The surface that the binder covers is a mostly helical patch of a DUF3486 family protein from Enterobacteriaceae, where charged and polar side chains lie among several isoleucines. The binder is a 120-residue nanobody (VHH).

Target sequence: MENLQKNKRGRLSKIELLPEKIKRKLDKMLISRKYSQTEILNIINQDIVIAGCSELVLSKAGLSRYAISLVNAVSVARKHGEASRRYKHAELHRRLDKLESKIDRLGTRLEQVLEVIEKN

Starting nanobody sequence: EVQLVESGGGLVQPGGSLTLSCAASGFTFSNADMAWYRQAPGKKRELVAGIVNDGSTNYDDSVKGRFTISRDNAKNSVYLQMNSLRAEDTAVYYCARSIYLDDEWSALVWGQGTLVTVSS

Backbone model:
Amino acid sequence: MENLQKNKRGRLSKIELLPEKIKRKLDKMLISRKYSQTEILNIINQDIVIAGCSELVLSKAGLSRYAISLVNAVSVARKHGEASRRYKHAELHRRLDKLESKIDRLGTRLEQVLEVIEKN
Amino acid sequence: EVQLVESGGGLVQPGGSLTLSCAASGFTFSNADMAWYRQAPGKKRELVAGIVNDGSTNYDDSVKGRFTISRDNAKNSVYLQMNSLRAEDTAVYYCARSIYLDDEWSALVWGQGTLVTVSS
């Protein structure tokens, strides 16, 4: 059975299987640009082996490919994050307006009920 | 195989001092973030001090100014100098091969621990 991992854009890497803390460390090191890829490879592969996941150690080529895709994905996410924040802000305002109207209607209904109770 | 061997624990009076040592093997020590944790009876294991592979350090607020973490990469060793000891410092102290990320320490491998008792 052919695996979707053989698609030219759908290849899953061992990096997505890394323990969460190691993957977060790898991503931070790549994004910061404070480290050469050789330094990252040495440090991260040691962490992988120590964590008991030796089958997940990275090749230099695999790291380089991931680094390129990560930088591109961060750029796209920043653009979407800005647009998403603006959309969410506007949606929150619309929801607050609707909630405010409901509170006003309930308040009016409560006043009407209290008037009935008092006359009886 | 990764081994962390703590030593230097014992009984000491309040105001006294101890130096804990941790001898490490089975990994490239100079690439590792190392930390000391402690666990008092009935409490969770907590970070005491950490030292990053670049030599930078950080400390839990309860021990700042009293404890000093250091490392000797030539001896594959990390140390904890404990001064002005208090009864609240009584705990089992653990050396850990760790990851420092986003102002957070996470242990990958623990030593067996050394008991420090501060008592009159």

All structures and changes in binding described here are computational predictions, unconfirmed by measurement. Residues are numbered sequentially along each chain, not by an antibody scheme. Each round makes one substitution in the template, the best design so far, and is judged against it.

## Round 1: N31Y

N31Y, in CDR1, gives a far better predicted binder. The starting nanobody cannot be placed on the target with confidence, whereas the variant docks with Tyr31 against target Asn42, Ile43 and Gln46. The broad aromatic ring probably offers this helix a packing surface that the small, polar asparagine lacks. The variant becomes the template.

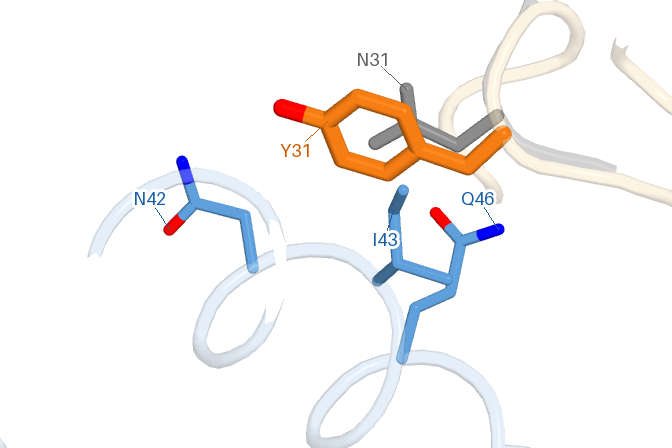
N31Y beside target Asn42, Ile43 and Gln46, with the old side chain in gray, the new one in orange and target residues in blue. Here and below, any dashes link polar atoms that lie close in one sampled model; a bond that most other predictions lack is treated as absent in the text.

## Round 2: R97S

With R97S in CDR3, the design ranks far worse. In the template, Arg97 forms a salt bridge with target Asp47 and rests against Ile50. Serine has neither the charge nor the reach for these contacts, which may be why the variant has no reliable binding mode. Arg97 stays.

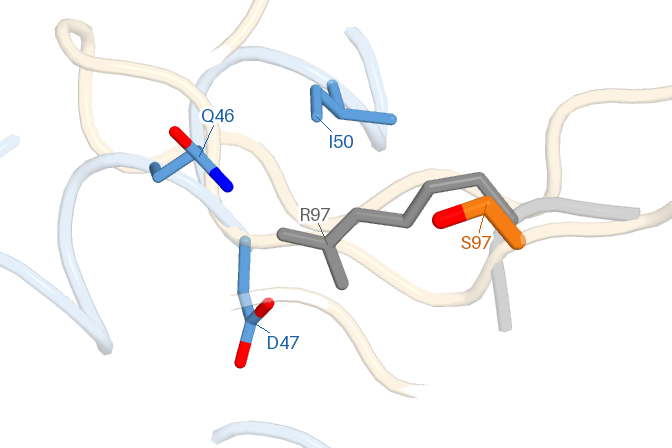
R97S near target Gln46, Asp47 and Ile50, with the variant laid onto the template's pose.

## Round 3: Y31P

The CDR1 substitution Y31P is expected to hurt. Proline only grazes target Ile43 and Gln46 and gives up the tyrosine's contact with Asn42. Elsewhere, binder Ile99 gains packing against target Lys25, but binder Asp33 loses its salt bridge to that lysine, and binder Leu101 and Ser106 lose their packing and hydrogen bond, respectively, with target Lys21. The disturbance thus appears to spread to CDR3, and Tyr31 is kept.

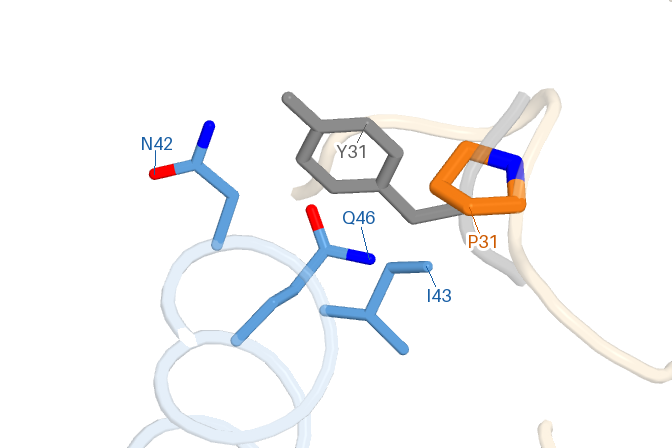
Y31P with target Asn42, Ile43 and Gln46.

## Round 4: D33P

D33P, also in CDR1, makes the modelled interaction much weaker. Asp33 pairs with target Lys25 in the template, while the proline variant finds no convincing position on the target. Proline both removes the charge and constrains the backbone, so either effect could be responsible. The substitution is dropped.

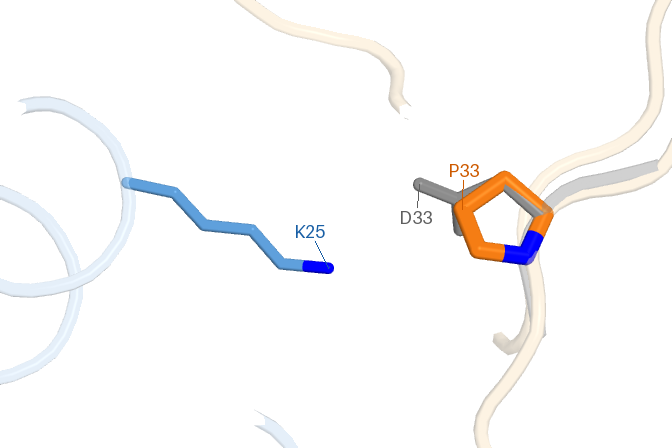
D33P and target Lys25, with the variant superimposed on the template's pose.

## Round 5: R97Q

The CDR3 variant R97Q is a far poorer predicted binder and is set aside. Its placement is uncertain, with nothing dependable replacing the arginine's contacts with target Asp47 and Ile50. Glutamine is longer than serine and can donate hydrogen bonds, but it is neutral, suggesting that polarity alone is insufficient opposite Asp47.

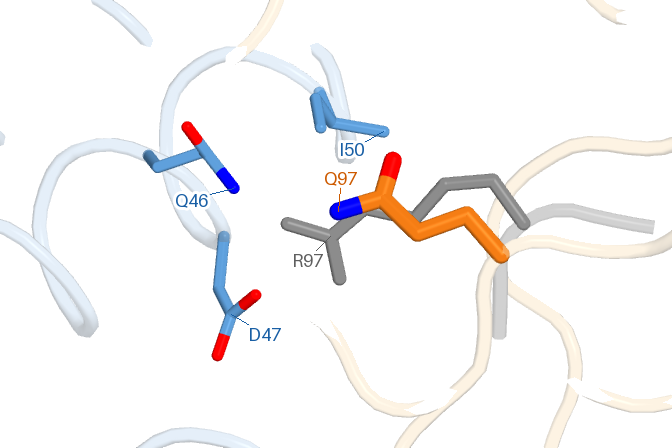
R97Q with target Gln46, Asp47 and Ile50.

## Round 6: F27G

F27G, in CDR1, ranks worse than the template. Phe27 lies against target Gln46 and Ile50, whereas glycine keeps only a marginal contact with Gln46. Binder Leu108 and Val109 pick up packing on target Asp47 and Ile50, respectively, but this apparently does not make up for the missing hydrophobic side chain. The template is unchanged.

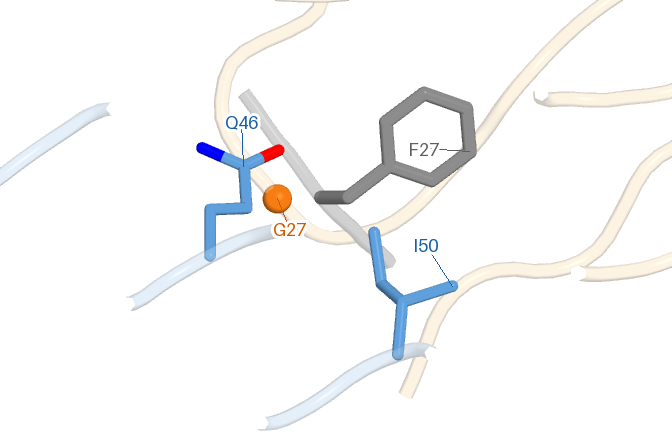
F27G beside target Gln46 and Ile50.

## Round 7: Y31R

Carrying Y31R in CDR1, the nanobody is predicted to bind far more weakly. The tyrosine's packing on target Asn42, Ile43 and Gln46 gives way to a complex that cannot be modelled with confidence. Arginine is large too, so bulk alone seems inadequate, and a flexible, charged chain may cover this patch less well than a ring. Tyr31 remains.

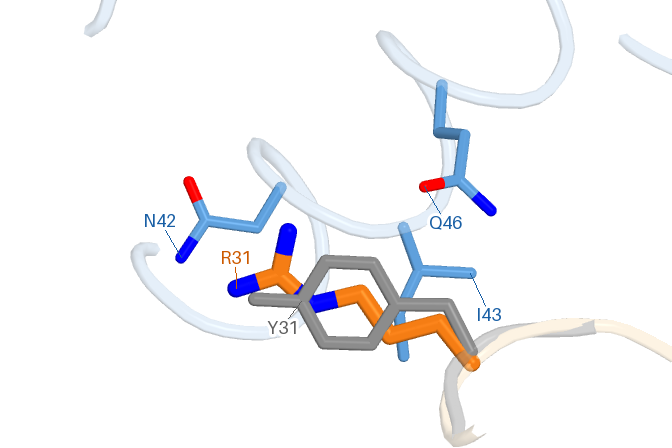
Y31R near target Asn42, Ile43 and Gln46, with the variant laid onto the template's pose.

## Round 8: I99F

I99F, in CDR3, is expected to hurt considerably and is not adopted. Ile99 sits against target Lys21, Ile22 and Asp47. Phenylalanine keeps the first two partners and exchanges Asp47 for Lys25. That modest shift does not explain so large a decline, although a rigid ring may fit the space less well than a branched aliphatic chain.

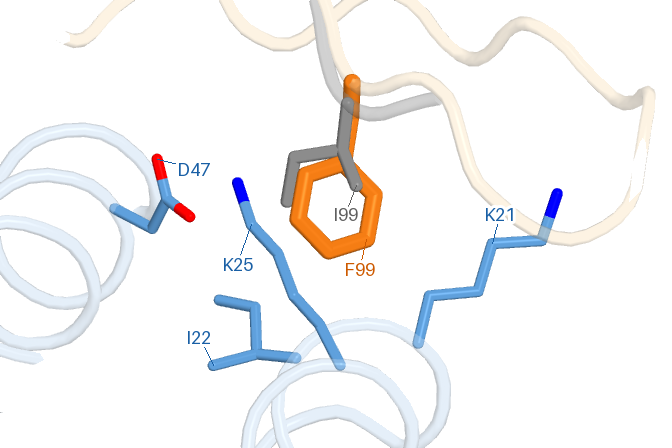
I99F among target Lys21, Ile22, Lys25 and Asp47.

## Round 9: R97K

The modelled interaction gets weaker with R97K in CDR3. Lysine preserves the salt bridge to target Asp47 and the packing on Ile50, and binder Leu108 and Val109 gain contacts with those same residues. However, its positive charge lies close to that of target Lys25. The milder penalty than for serine or glutamine suggests that charge supplies much of what this position needs, with arginine's geometry perhaps adding the rest. Arg97 is retained.

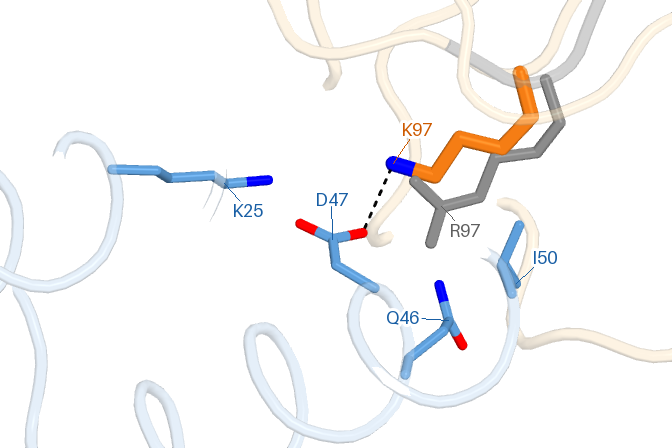
R97K with target Lys25, Gln46, Asp47 and Ile50.

## Round 10: F27P

F27P in CDR1 ranks far worse and is discarded. Where phenylalanine covers target Gln46 and Ile50, proline leaves the nanobody without a well-defined docking position. As this is more damaging than removing the side chain altogether, proline's restricted backbone may be distorting the loop.

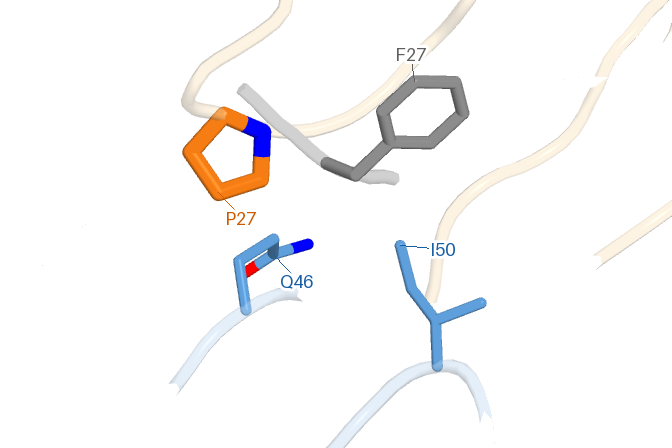
F27P with target Gln46 and Ile50.

## Round 11: F27A

At the same CDR1 position, F27A yields a much poorer predicted binder. Alanine makes no persistent target contact in place of those with Gln46 and Ile50. Its neighbours also suffer: binder Thr28 loses its backbone hydrogen bond to target Gln46, Tyr31 its packing on target Asn42, and Asp33 its salt bridge to target Lys25. New contacts from binder Ile99 and Leu108 to target Lys25 and Asp47, respectively, do not compensate. Position 27 may help seat CDR1, though why alanine fares worse than glycine is unclear. The template stands.

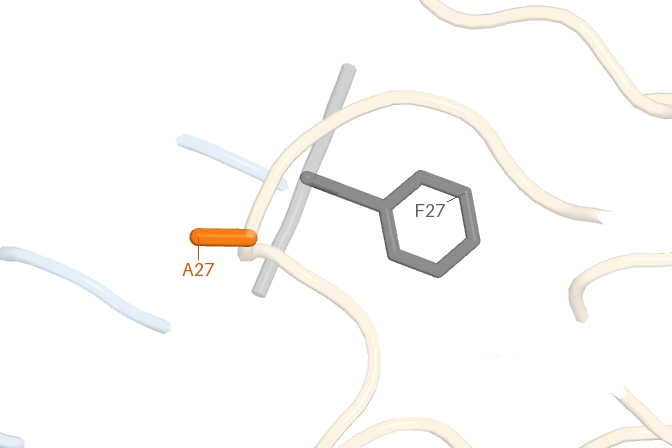
F27A with the old binder laid onto the new pose, where no target residue is close enough to be drawn.

## Round 12: S106R

S106R, in CDR3, is predicted to weaken binding greatly. Ser106 both touches target Lys21 and hydrogen-bonds to it, whereas arginine keeps only the packing. A hydroxyl can accept a hydrogen bond from lysine, which arginine's side chain cannot, and extra positive charge is probably unwelcome on this basic stretch. Ser106 stays.

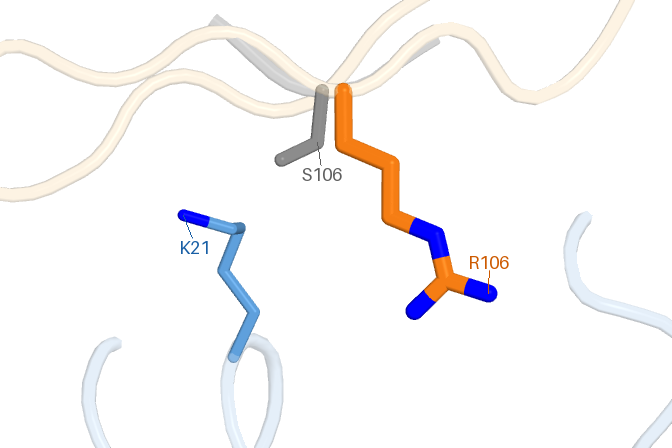
S106R beside target Lys21.

## Round 13: Y31V

The design ranks worse with Y31V in CDR1. Valine still meets target Ile43 but no longer packs against Asn42 or Gln46. A small hydrophobic residue seems to do only part of the job of the tyrosine, which is carried forward.

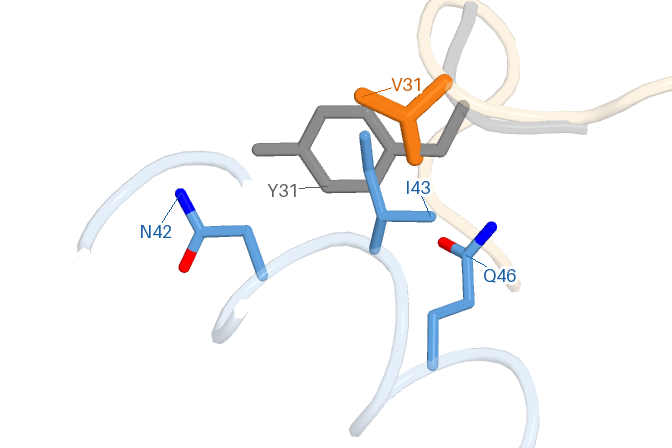
Y31V with target Asn42, Ile43 and Gln46.

## Round 14: N53D

In CDR2, N53D makes the modelled interaction far weaker. Asn53 only brushes target Ile43, yet the aspartate variant cannot be docked reliably. So faint a contact does not account for the result, although placing a charge beside a hydrophobic residue could be costly. The substitution is rejected.

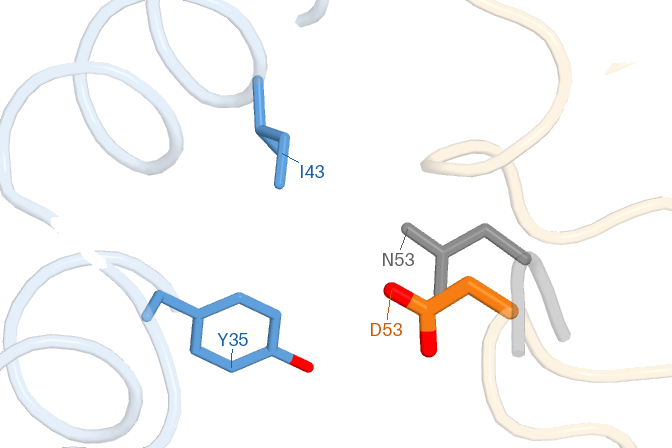
N53D near target Tyr35 and Ile43.

## Round 15: T28S

T28S, in CDR1, is expected to hurt. Threonine and serine both make a backbone hydrogen bond to target Gln46, so the contacts offer no explanation. Threonine's branched side chain might help shape the loop, and Thr28 is kept.

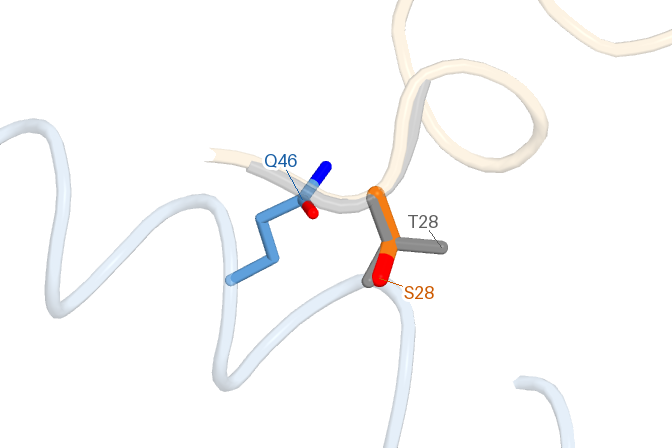
T28S and target Gln46, with the old binder laid onto the new pose.

## Round 16: D102S

Predicted binding is about the same after D102S in CDR3. Asp102 forms salt bridges with target Arg24 and Lys28, while serine scarcely reaches Lys28. Target Lys21 also loses its packing with binder Ile99 and Leu101 and its salt bridge with binder Glu104. Exposed ion pairs often contribute little because water competes for them, which may partly explain the tolerance. With no gain, the template keeps Asp102.

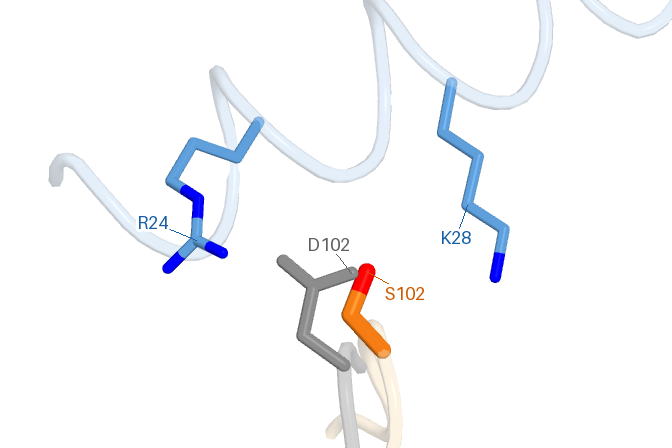
D102S with target Arg24 and Lys28.

## Round 17: F27L

With F27L in CDR1, the nanobody is predicted to bind more tightly. Leucine retains the phenylalanine's packing on target Ile50 but not that on Gln46. Added contacts therefore do not explain the gain; leucine may fit Ile50 more comfortably while remaining large enough to support the loop. The variant becomes the template.

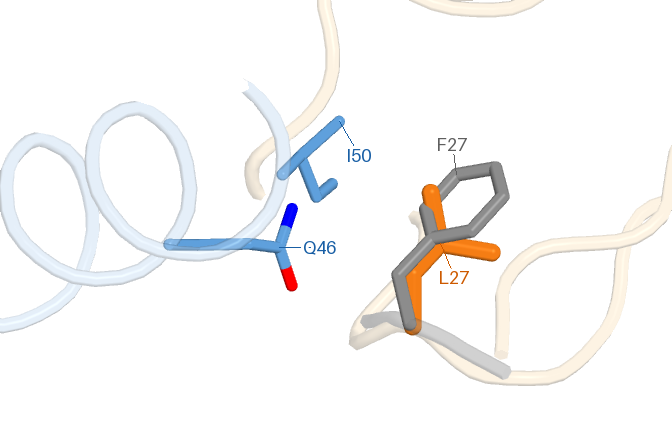
F27L beside target Gln46 and Ile50.

## The resulting design

The best design overall carries N31Y and F27L and ranks far better than the starting nanobody. Its interface is predicted with moderate confidence.

Final nanobody sequence: EVQLVESGGGLVQPGGSLTLSCAASGLTFSYADMAWYRQAPGKKRELVAGIVNDGSTNYDDSVKGRFTISRDNAKNSVYLQMNSLRAEDTAVYYCARSIYLDDEWSALVWGQGTLVTVSS

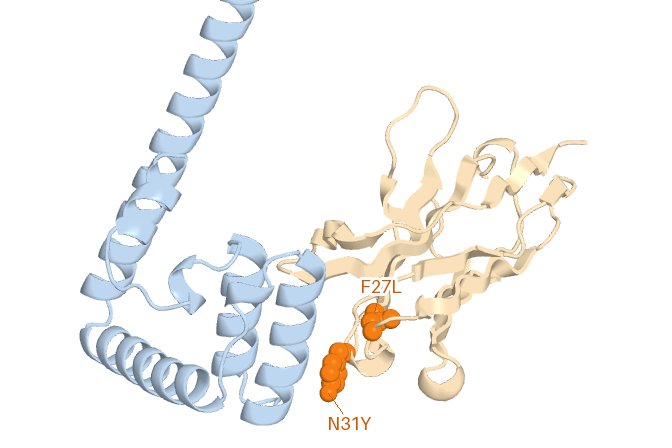
The whole final complex, with the target in pale blue, the binder in pale orange and the side chains that differ from the start as orange spheres.

## What the target wants from a binder

Along the target helix that includes Asn42 to Ile50, the predictions favor well-fitted packing around a salt bridge. Binder position 31 does best as tyrosine, which spans target Asn42, Ile43 and Gln46 and, in the final model, also hydrogen-bonds to Asn42. Position 27 prefers a sizeable hydrophobic residue, leucine ahead of phenylalanine, joining binder Val2, Arg97 and Leu108 around target Ile50. Position 97 calls for a positive charge opposite target Asp47, with arginine ahead of lysine.

On the target's basic stretch, the predictions favor binder Asp33 against Lys25, the small hydrogen-bonding Ser106 against Lys21, and the aliphatic Ile99 against Ile22. Binder Leu101 packs along this stretch and Asp54 pairs with target Lys34, but neither is tested by substitution. The salt bridges of binder Asp102 appear dispensable.

In the binder, the predictions disfavor proline at 27, 31 or 33, very small residues at 27, valine or arginine at 31, neutral polar residues at 97, phenylalanine at 99 and arginine at 106. They also favor leaving Thr28 and Asn53 in place, since even close chemical relatives rank worse there.